The target is a bacterial CoA-binding domain-containing protein. Its site is formed mostly by loops, which mix nonpolar and polar side chains, several of them positively charged.

Target sequence: MLDSKTAIEWIKKHKKVAIVGLSPKDDRPSYHVGQFLMAQGFEVTPIHPAHAEILGRPAKASLAQLAPGEIDWLDLFLNPSRLMDLLPEITRLKPGMVWCQLGVVDEEFNRKVEALGVLLVSDRCPKIEWRS

Starting minibinder, 80 residues: QLLDKDYEGKVVVVPIRDEGGNYNAILIQPEKDGELDLKVAVFDSEEEFDKALEELKEKLGEDYVELKVDEVDVEDIFFN

In silico complex, binder last:
């Protein structure tokens, strides 16, 4: 697992992020993280099956709608039991990093993502870690 | 909430149609350990979308449950 300081330095240089579970509801953590990253100049692609647009950005229903190279990294607000379902698309997309948000932890998923040579952060929030 | 054990044995289908021409469906099945099996289907056309939903209704009969997107807390079932 990559340390927070190194992860933050990496994402500051790789500004295209797909946020899986970015919510249009302002009582969800993903809403505020999405706003924060947009304010830092990130090109945010929301991944949400139920909304065509979130925070002024066109959304995709799933990762299957992204092409390799279209995004630099993934920010995951998934139920941990869903993480293994993403592995085929992560293998296809080959993002530079997968960032699992607070409470989004699955050790088998983490091992398999790292085995692909993909940088991994888990159980952290880039908004919280930003000042490190 | 709406998708807990009250739908055990059912396939809950949430059709999503937007004005941009996107046609998605969320398929939700309760599993034995209280977890949900969740799938997102994306369709290239309204015709394929409508056909797929009608075929599913016919196959499942009484086990088919359709909910509107605003009747489901998508945030809770996918994202926590």

Every structure and outcome here comes from a model's prediction, not from measurement. All mutations are in the binder.

## Trial 1

What happens if we change leucine 38 to glutamate in the third strand and phenylalanine 79 to alanine in the tail?

Result: By the model, binding is about as likely, so the starting design stays. Position 38 nearly loses target Arg82. Ala79 gives up the ring's packing but gains backbone hydrogen bonds to target Phe77 and Asn79, perhaps compensating.

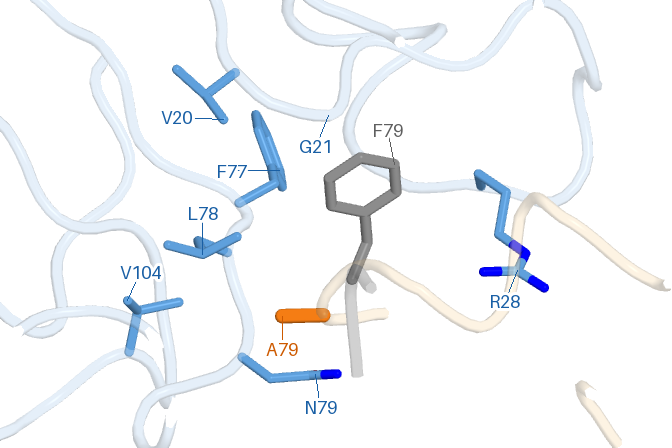
Phenylalanine 79 (gray) to alanine (orange), with target residues including Gly21, Phe77 and Asn79 in blue. Only one of the repeated predictions is pictured each time, with dashes for its possible hydrogen bonds; only those that persist from model to model count as bonds in the text.

## Trial 2

What about asparagine 24 to aspartate and valine 40 to glutamine, in the second and third strands?

Result: Predicted binding is far less likely. Val40 rested against target Pro49, which Asn24 grazed. The mutant cannot be placed reliably, and neither mutation can be singled out.

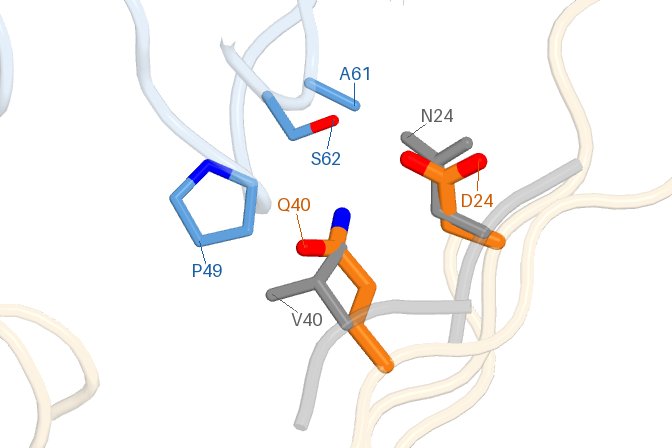
Valine 40 to glutamine and asparagine 24 to aspartate, near target Pro49 and Ala61.

## Trial 3

Suppose leucine 38 to glutamate accompanies phenylalanine 78 to asparagine, in the second helix?

Result: The model finds binding less likely. The original residues met target Arg82 and Pro49, respectively. Lost packing may matter, but the new arrangement is uncertain.

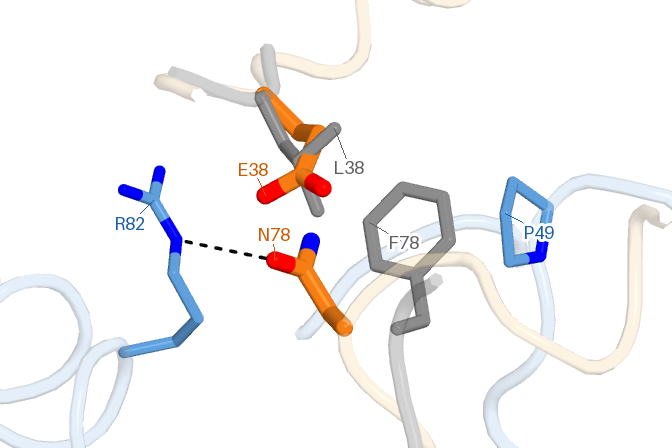
Phenylalanine 78 to asparagine and leucine 38 to glutamate, near target Pro49 and Arg82.

## Trial 4

What does asparagine 80 to methionine do at the chain's end?

Result: The predicted chance of binding hardly moves, and asparagine stays. Methionine adds contact with target Phe77, Asn79 and Gly103, to no evident benefit.

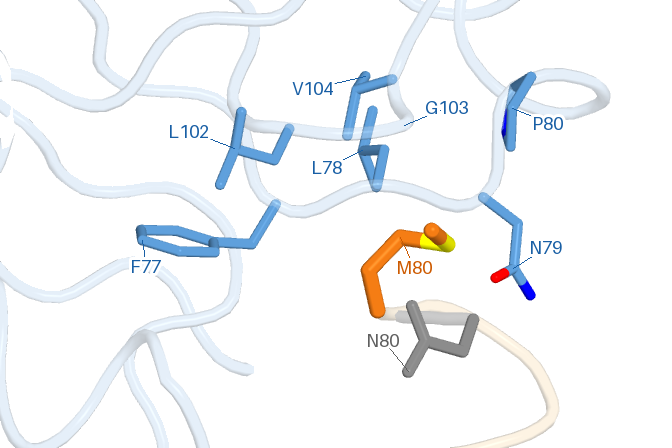
Asparagine 80 to methionine, near target Phe77, Asn79 and Gly103.

## Trial 5

How does leucine 38 to lysine fare?

Result: This design is less likely to bind, by the model. Lysine may repel target Arg82, where leucine packed, though no reliable structure shows this.

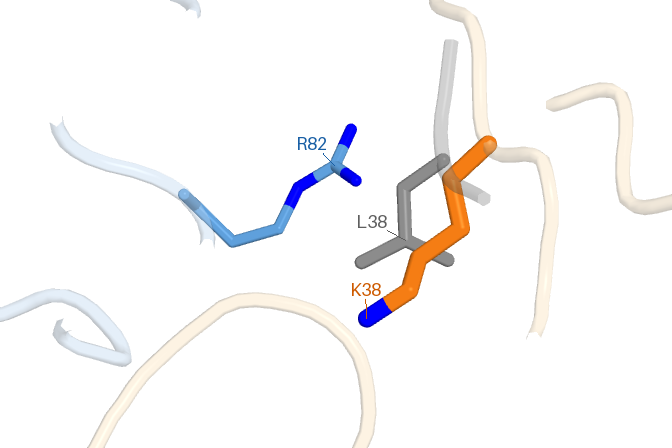
Leucine 38 to lysine, near target Arg82.

## Trial 6

What follows from aspartate 18 to leucine, in the first strand?

Result: Binding becomes more likely in the model, giving a new running best. Aspartate touched only target Ala52, while leucine spans Ala50, His51 and Ala52. A nonpolar side chain probably suits these alanines.

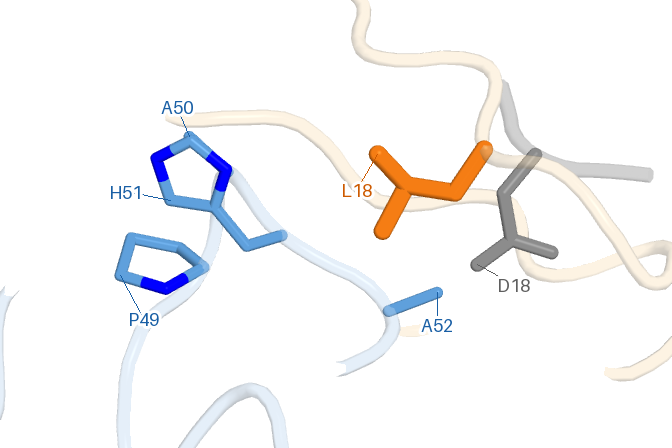
Aspartate 18 to leucine, near target Ala50, His51 and Ala52.

## Trial 7

And glutamate 75 to aspartate, in the second helix, with asparagine 80 to lysine?

Result: The pair makes predicted binding more likely and is carried forward. The shorter acid keeps hydrogen bonds to target Ser23 and His48 and adds a salt bridge with Lys25. Both new residues gain backbone hydrogen bonds to target Arg28, so either could contribute.

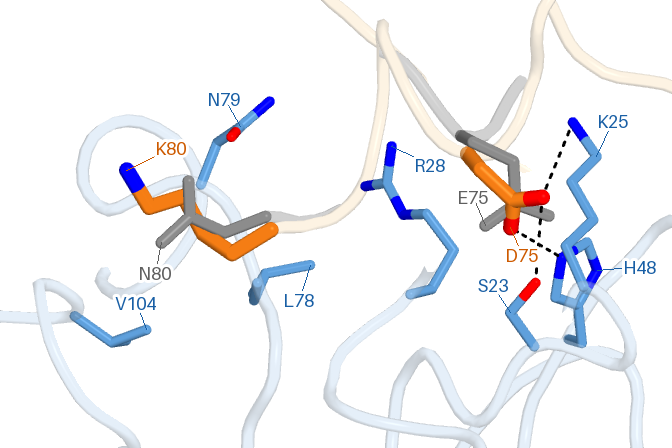
Asparagine 80 to lysine and glutamate 75 to aspartate, near target Ser23, Lys25, Arg28 and His48.

## Trial 8

What does leucine 38 to glutamate do alone?

Result: By the model, it is less likely to bind than the running best. Glutamate forms a salt bridge with target Arg82, but binder Leu36 loses its backbone hydrogen bond there. An ion pair may not repay the cost of shedding water.

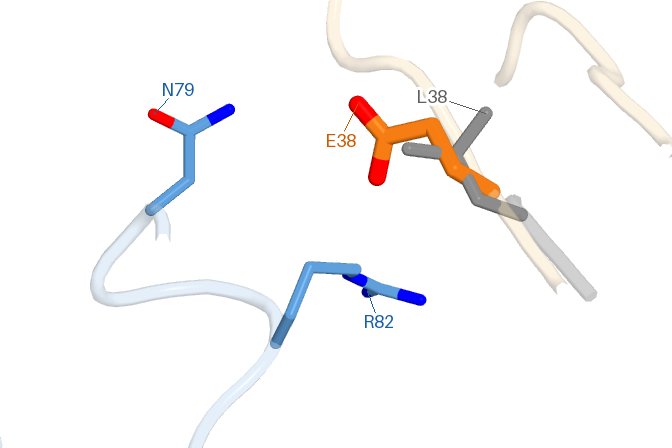
Leucine 38 to glutamate, near target Asn79 and Arg82.

## Trial 9

What if we change asparagine 24 to glutamine and, in the second helix, valine 74 to leucine?

Result: The modelled likelihood of binding falls steeply. Position 24 loses its hydrogen bond to the backbone of target Pro49, and position 74 now only brushes His48, Pro49 and Ala50. The longer side chains may fit poorly.

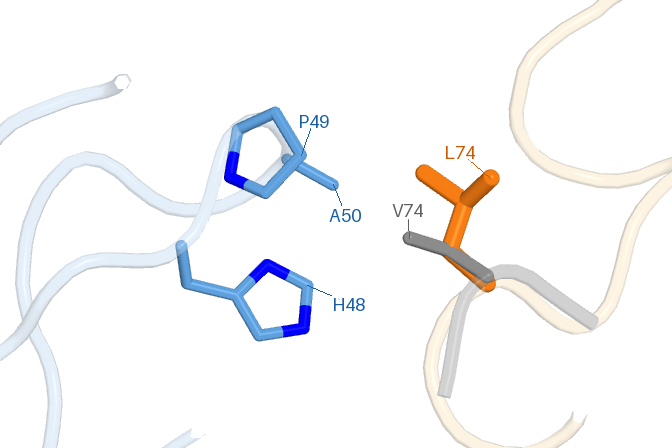
Valine 74 to leucine, near target His48, Pro49 and Ala50.

## Trial 10

How about aspartate 75 to tryptophan?

Result: Binding is far less likely, the model predicts. The ring lies against target Gly21, Leu22 and neighbours, but the hydrogen bonds and the bridge to Lys25 vanish. Packing apparently cannot replace them.

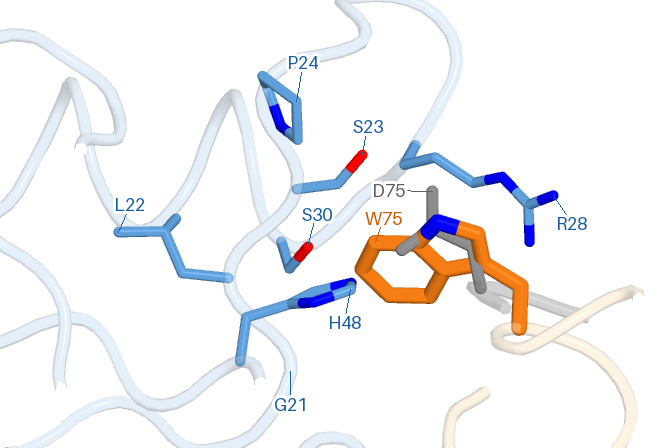
Aspartate 75 to tryptophan, near target Gly21, Leu22, Ser23 and His48.

## Trial 11

What comes of leucine 18 to phenylalanine with phenylalanine 79 to aspartate?

Result: The model makes this design far less likely to bind. Position 18 keeps its partners. Asp79 pairs with target Arg28 but loses most of the ring's packing, making it the likelier cause, though unproven.

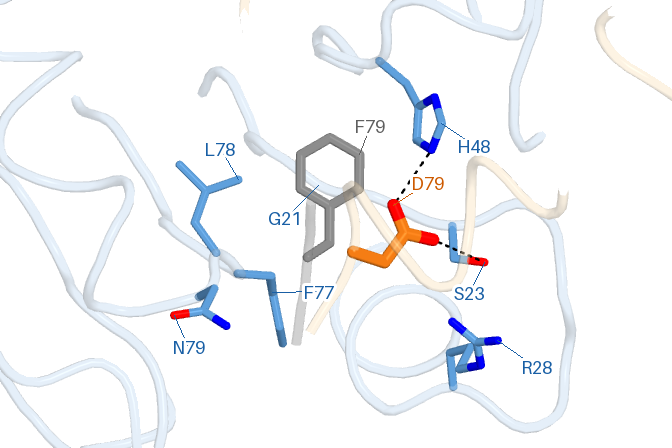
Phenylalanine 79 to aspartate, near target Gly21, Arg28 and His48.

## Trial 12

Suppose we combine asparagine 22 to glutamine, in the second strand, with phenylalanine 78 to leucine?

Result: Predicted binding is more likely, and both join the running best. Gln22 only skims target Ala52 and Ala59, while binder Leu78 and Ile16 gain contact with target Pro49. A snugger fit around that proline may explain the pair's effect.

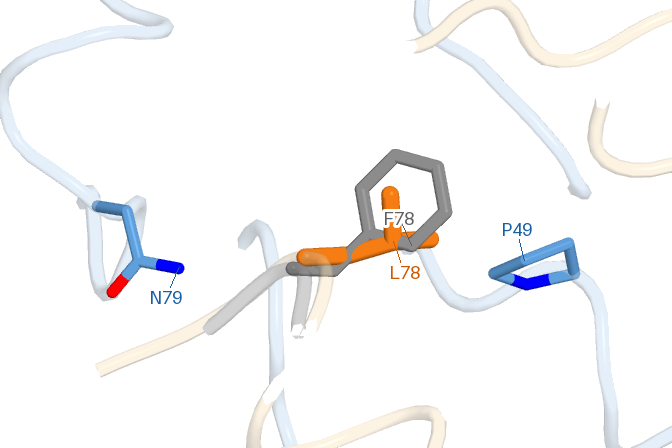
Phenylalanine 78 to leucine, near target Pro49 and Asn79.

## Trial 13

What about glutamate 35 to aspartate, in the third strand, with phenylalanine 79 to leucine?

Result: Together they lower the computed chance of binding. Position 35 loses a marginal contact with target Ser81. Leu79 reaches only target Gly21, suggesting it cannot fill the ring's space.

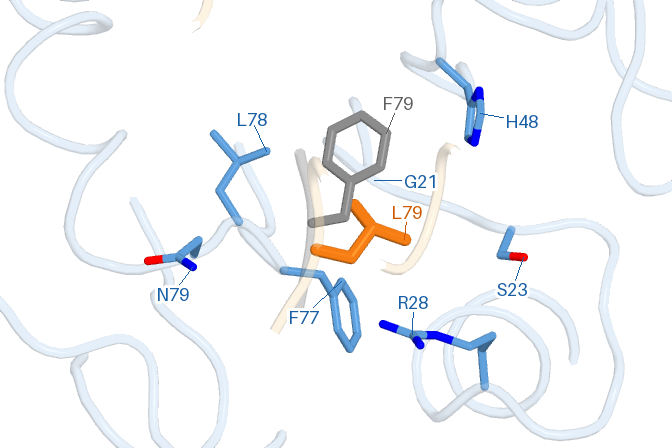
Phenylalanine 79 to leucine, near target Gly21, His48 and Leu78.

## Trial 14

Where does leucine 18 to lysine lead?

Result: Modelled binding becomes far less likely. Lysine hydrogen-bonds to the backbone of target His51 but leaves Ala50, apparently a poor trade.

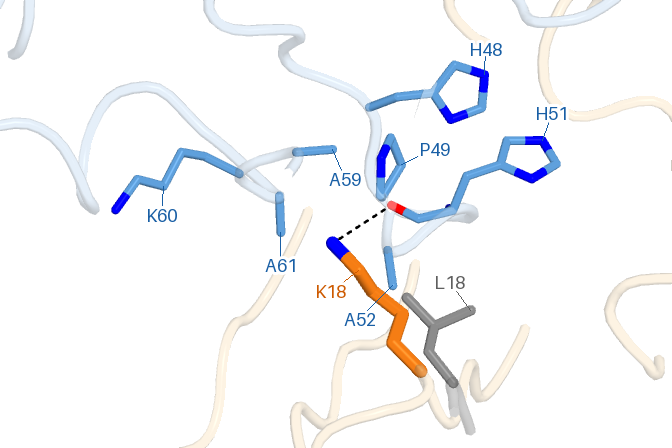
Leucine 18 to lysine, near target His51 and Ala52.

## Trial 15

What does valine 69 to leucine do, in a loop?

Result: Binding is about equally likely by the model, so valine stays. Leucine settles against target Ala50, which valine only grazed, but that seems to add little.

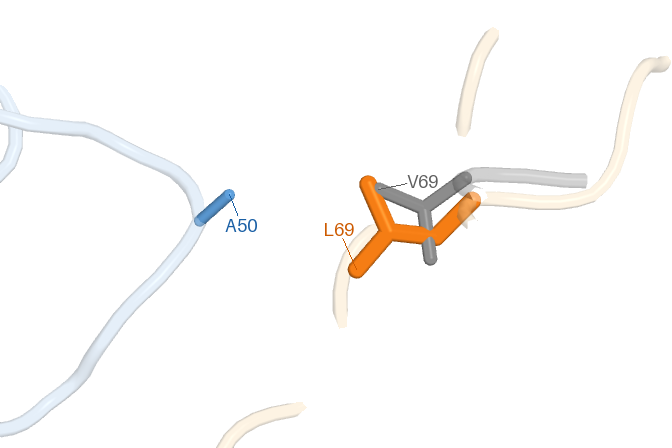
Valine 69 to leucine, near target Ala50.

## Trial 16

How does leucine 38 to proline fare?

Result: The design is more likely to bind, by the model, and becomes the running best. Proline stays against target Arg82 and adds a backbone hydrogen bond to it, while binder Lys39 gains a salt bridge with target Asp85. Proline's rigidity may position the strand, outweighing binder Leu78's lost backbone bond to target Asn79.

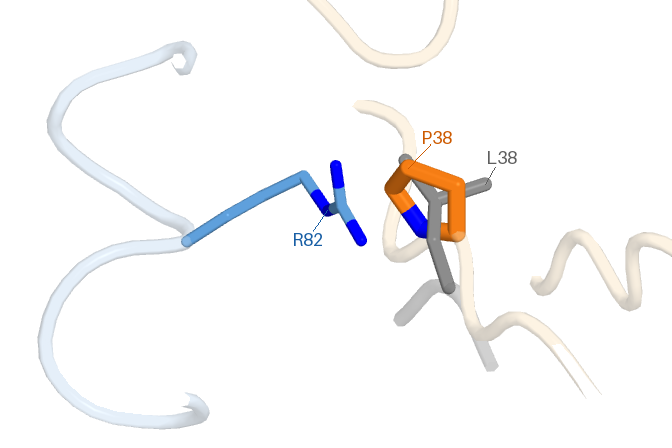
Leucine 38 to proline, near target Arg82.

## Trial 17

And phenylalanine 79 to glycine?

Result: The predicted chance of binding drops. Glycine gains a backbone bond to target Asn79, but the ring's packing disappears and binder Asp75 loses contact with target Arg28. The ring may help seat this segment.

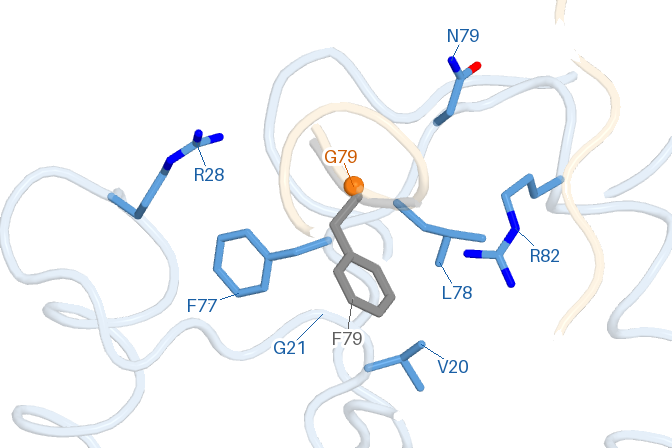
Phenylalanine 79 to glycine, near target Val20, Gly21, Arg28 and Asn79.

## Trial 18

What happens with leucine 18 to asparagine?

Result: The model finds binding far less likely. Asparagine touches target His51 and Ala52 but, like aspartate and lysine, misses Ala50, again pointing to nonpolar contact there.

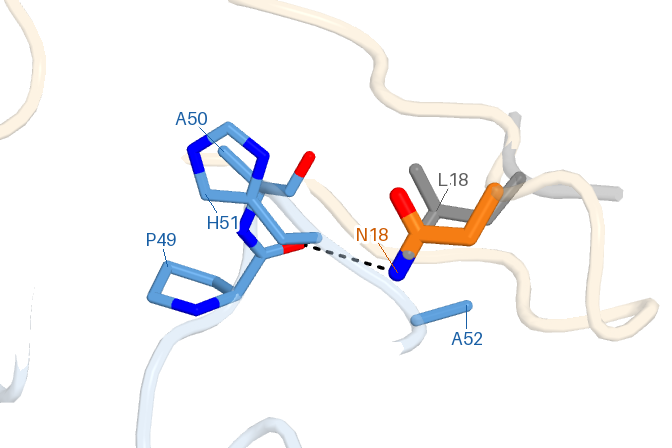
Leucine 18 to asparagine, near target Ala50, His51 and Ala52.

## Trial 19

What if we change aspartate 76 to lysine, in the second helix?

Result: The modelled likelihood of binding is about unchanged, and aspartate stays. Its salt bridge with target Arg28 disappears in the mutant, so that pairing seems dispensable.

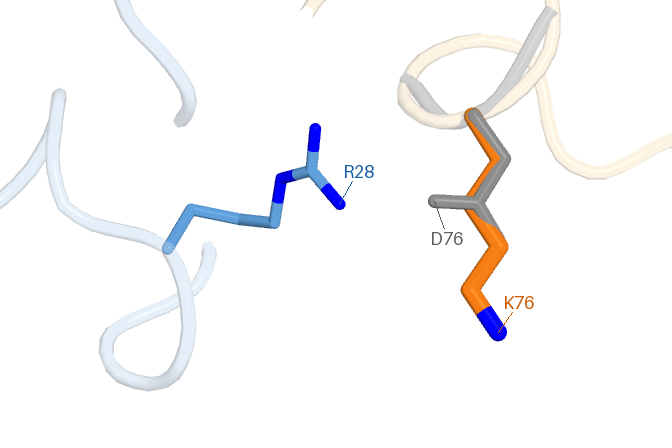
Aspartate 76 to lysine, near target Arg28.

## What this target wants

The overall best comes from trial 16 and is far more likely to bind than the starting design, by the model. It carries Leu18, Gln22, Pro38, Asp75, Leu78 and Lys80.

Final sequence: QLLDKDYEGKVVVVPIRLEGGQYNAILIQPEKDGELDPKVAVFDSEEEFDKALEELKEKLGEDYVELKVDEVDVDDILFK

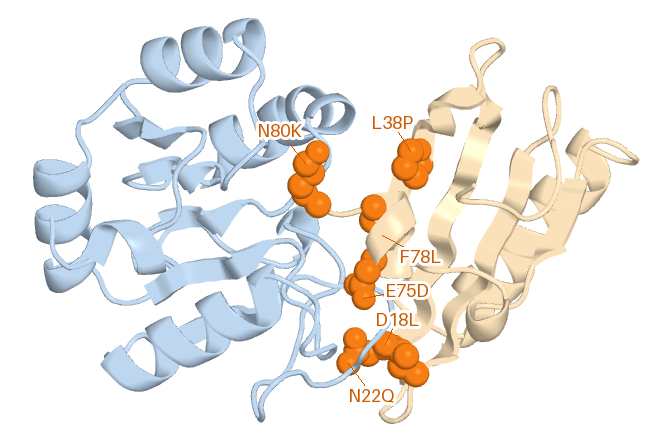
The final complex, with the target pale blue, the binder pale orange and the changed side chains as orange spheres.

The predictions favor nonpolar cover for the target loop from His48 to Ala52, supplied by binder Ile16, Leu18, Ile26, Val40, Val74 and Leu78. Evidence is clearest at position 18, where leucine outperforms every polar residue tried.

They also favor a short acid at binder position 75, facing target Ser23, Lys25 and His48, and proline at 38 against target Arg82. Phenylalanine is the best-supported choice at binder position 79, although alanine was tolerated in one early pair, possibly through new backbone bonds.

The predictions argue against charge at binder position 38, polar residues at 18 and tryptophan at 75, as well as the paired mutations tried at 24 with 40 or 74. An added salt bridge or contact does not by itself make predicted binding more likely, so weigh it against what the mutation removes.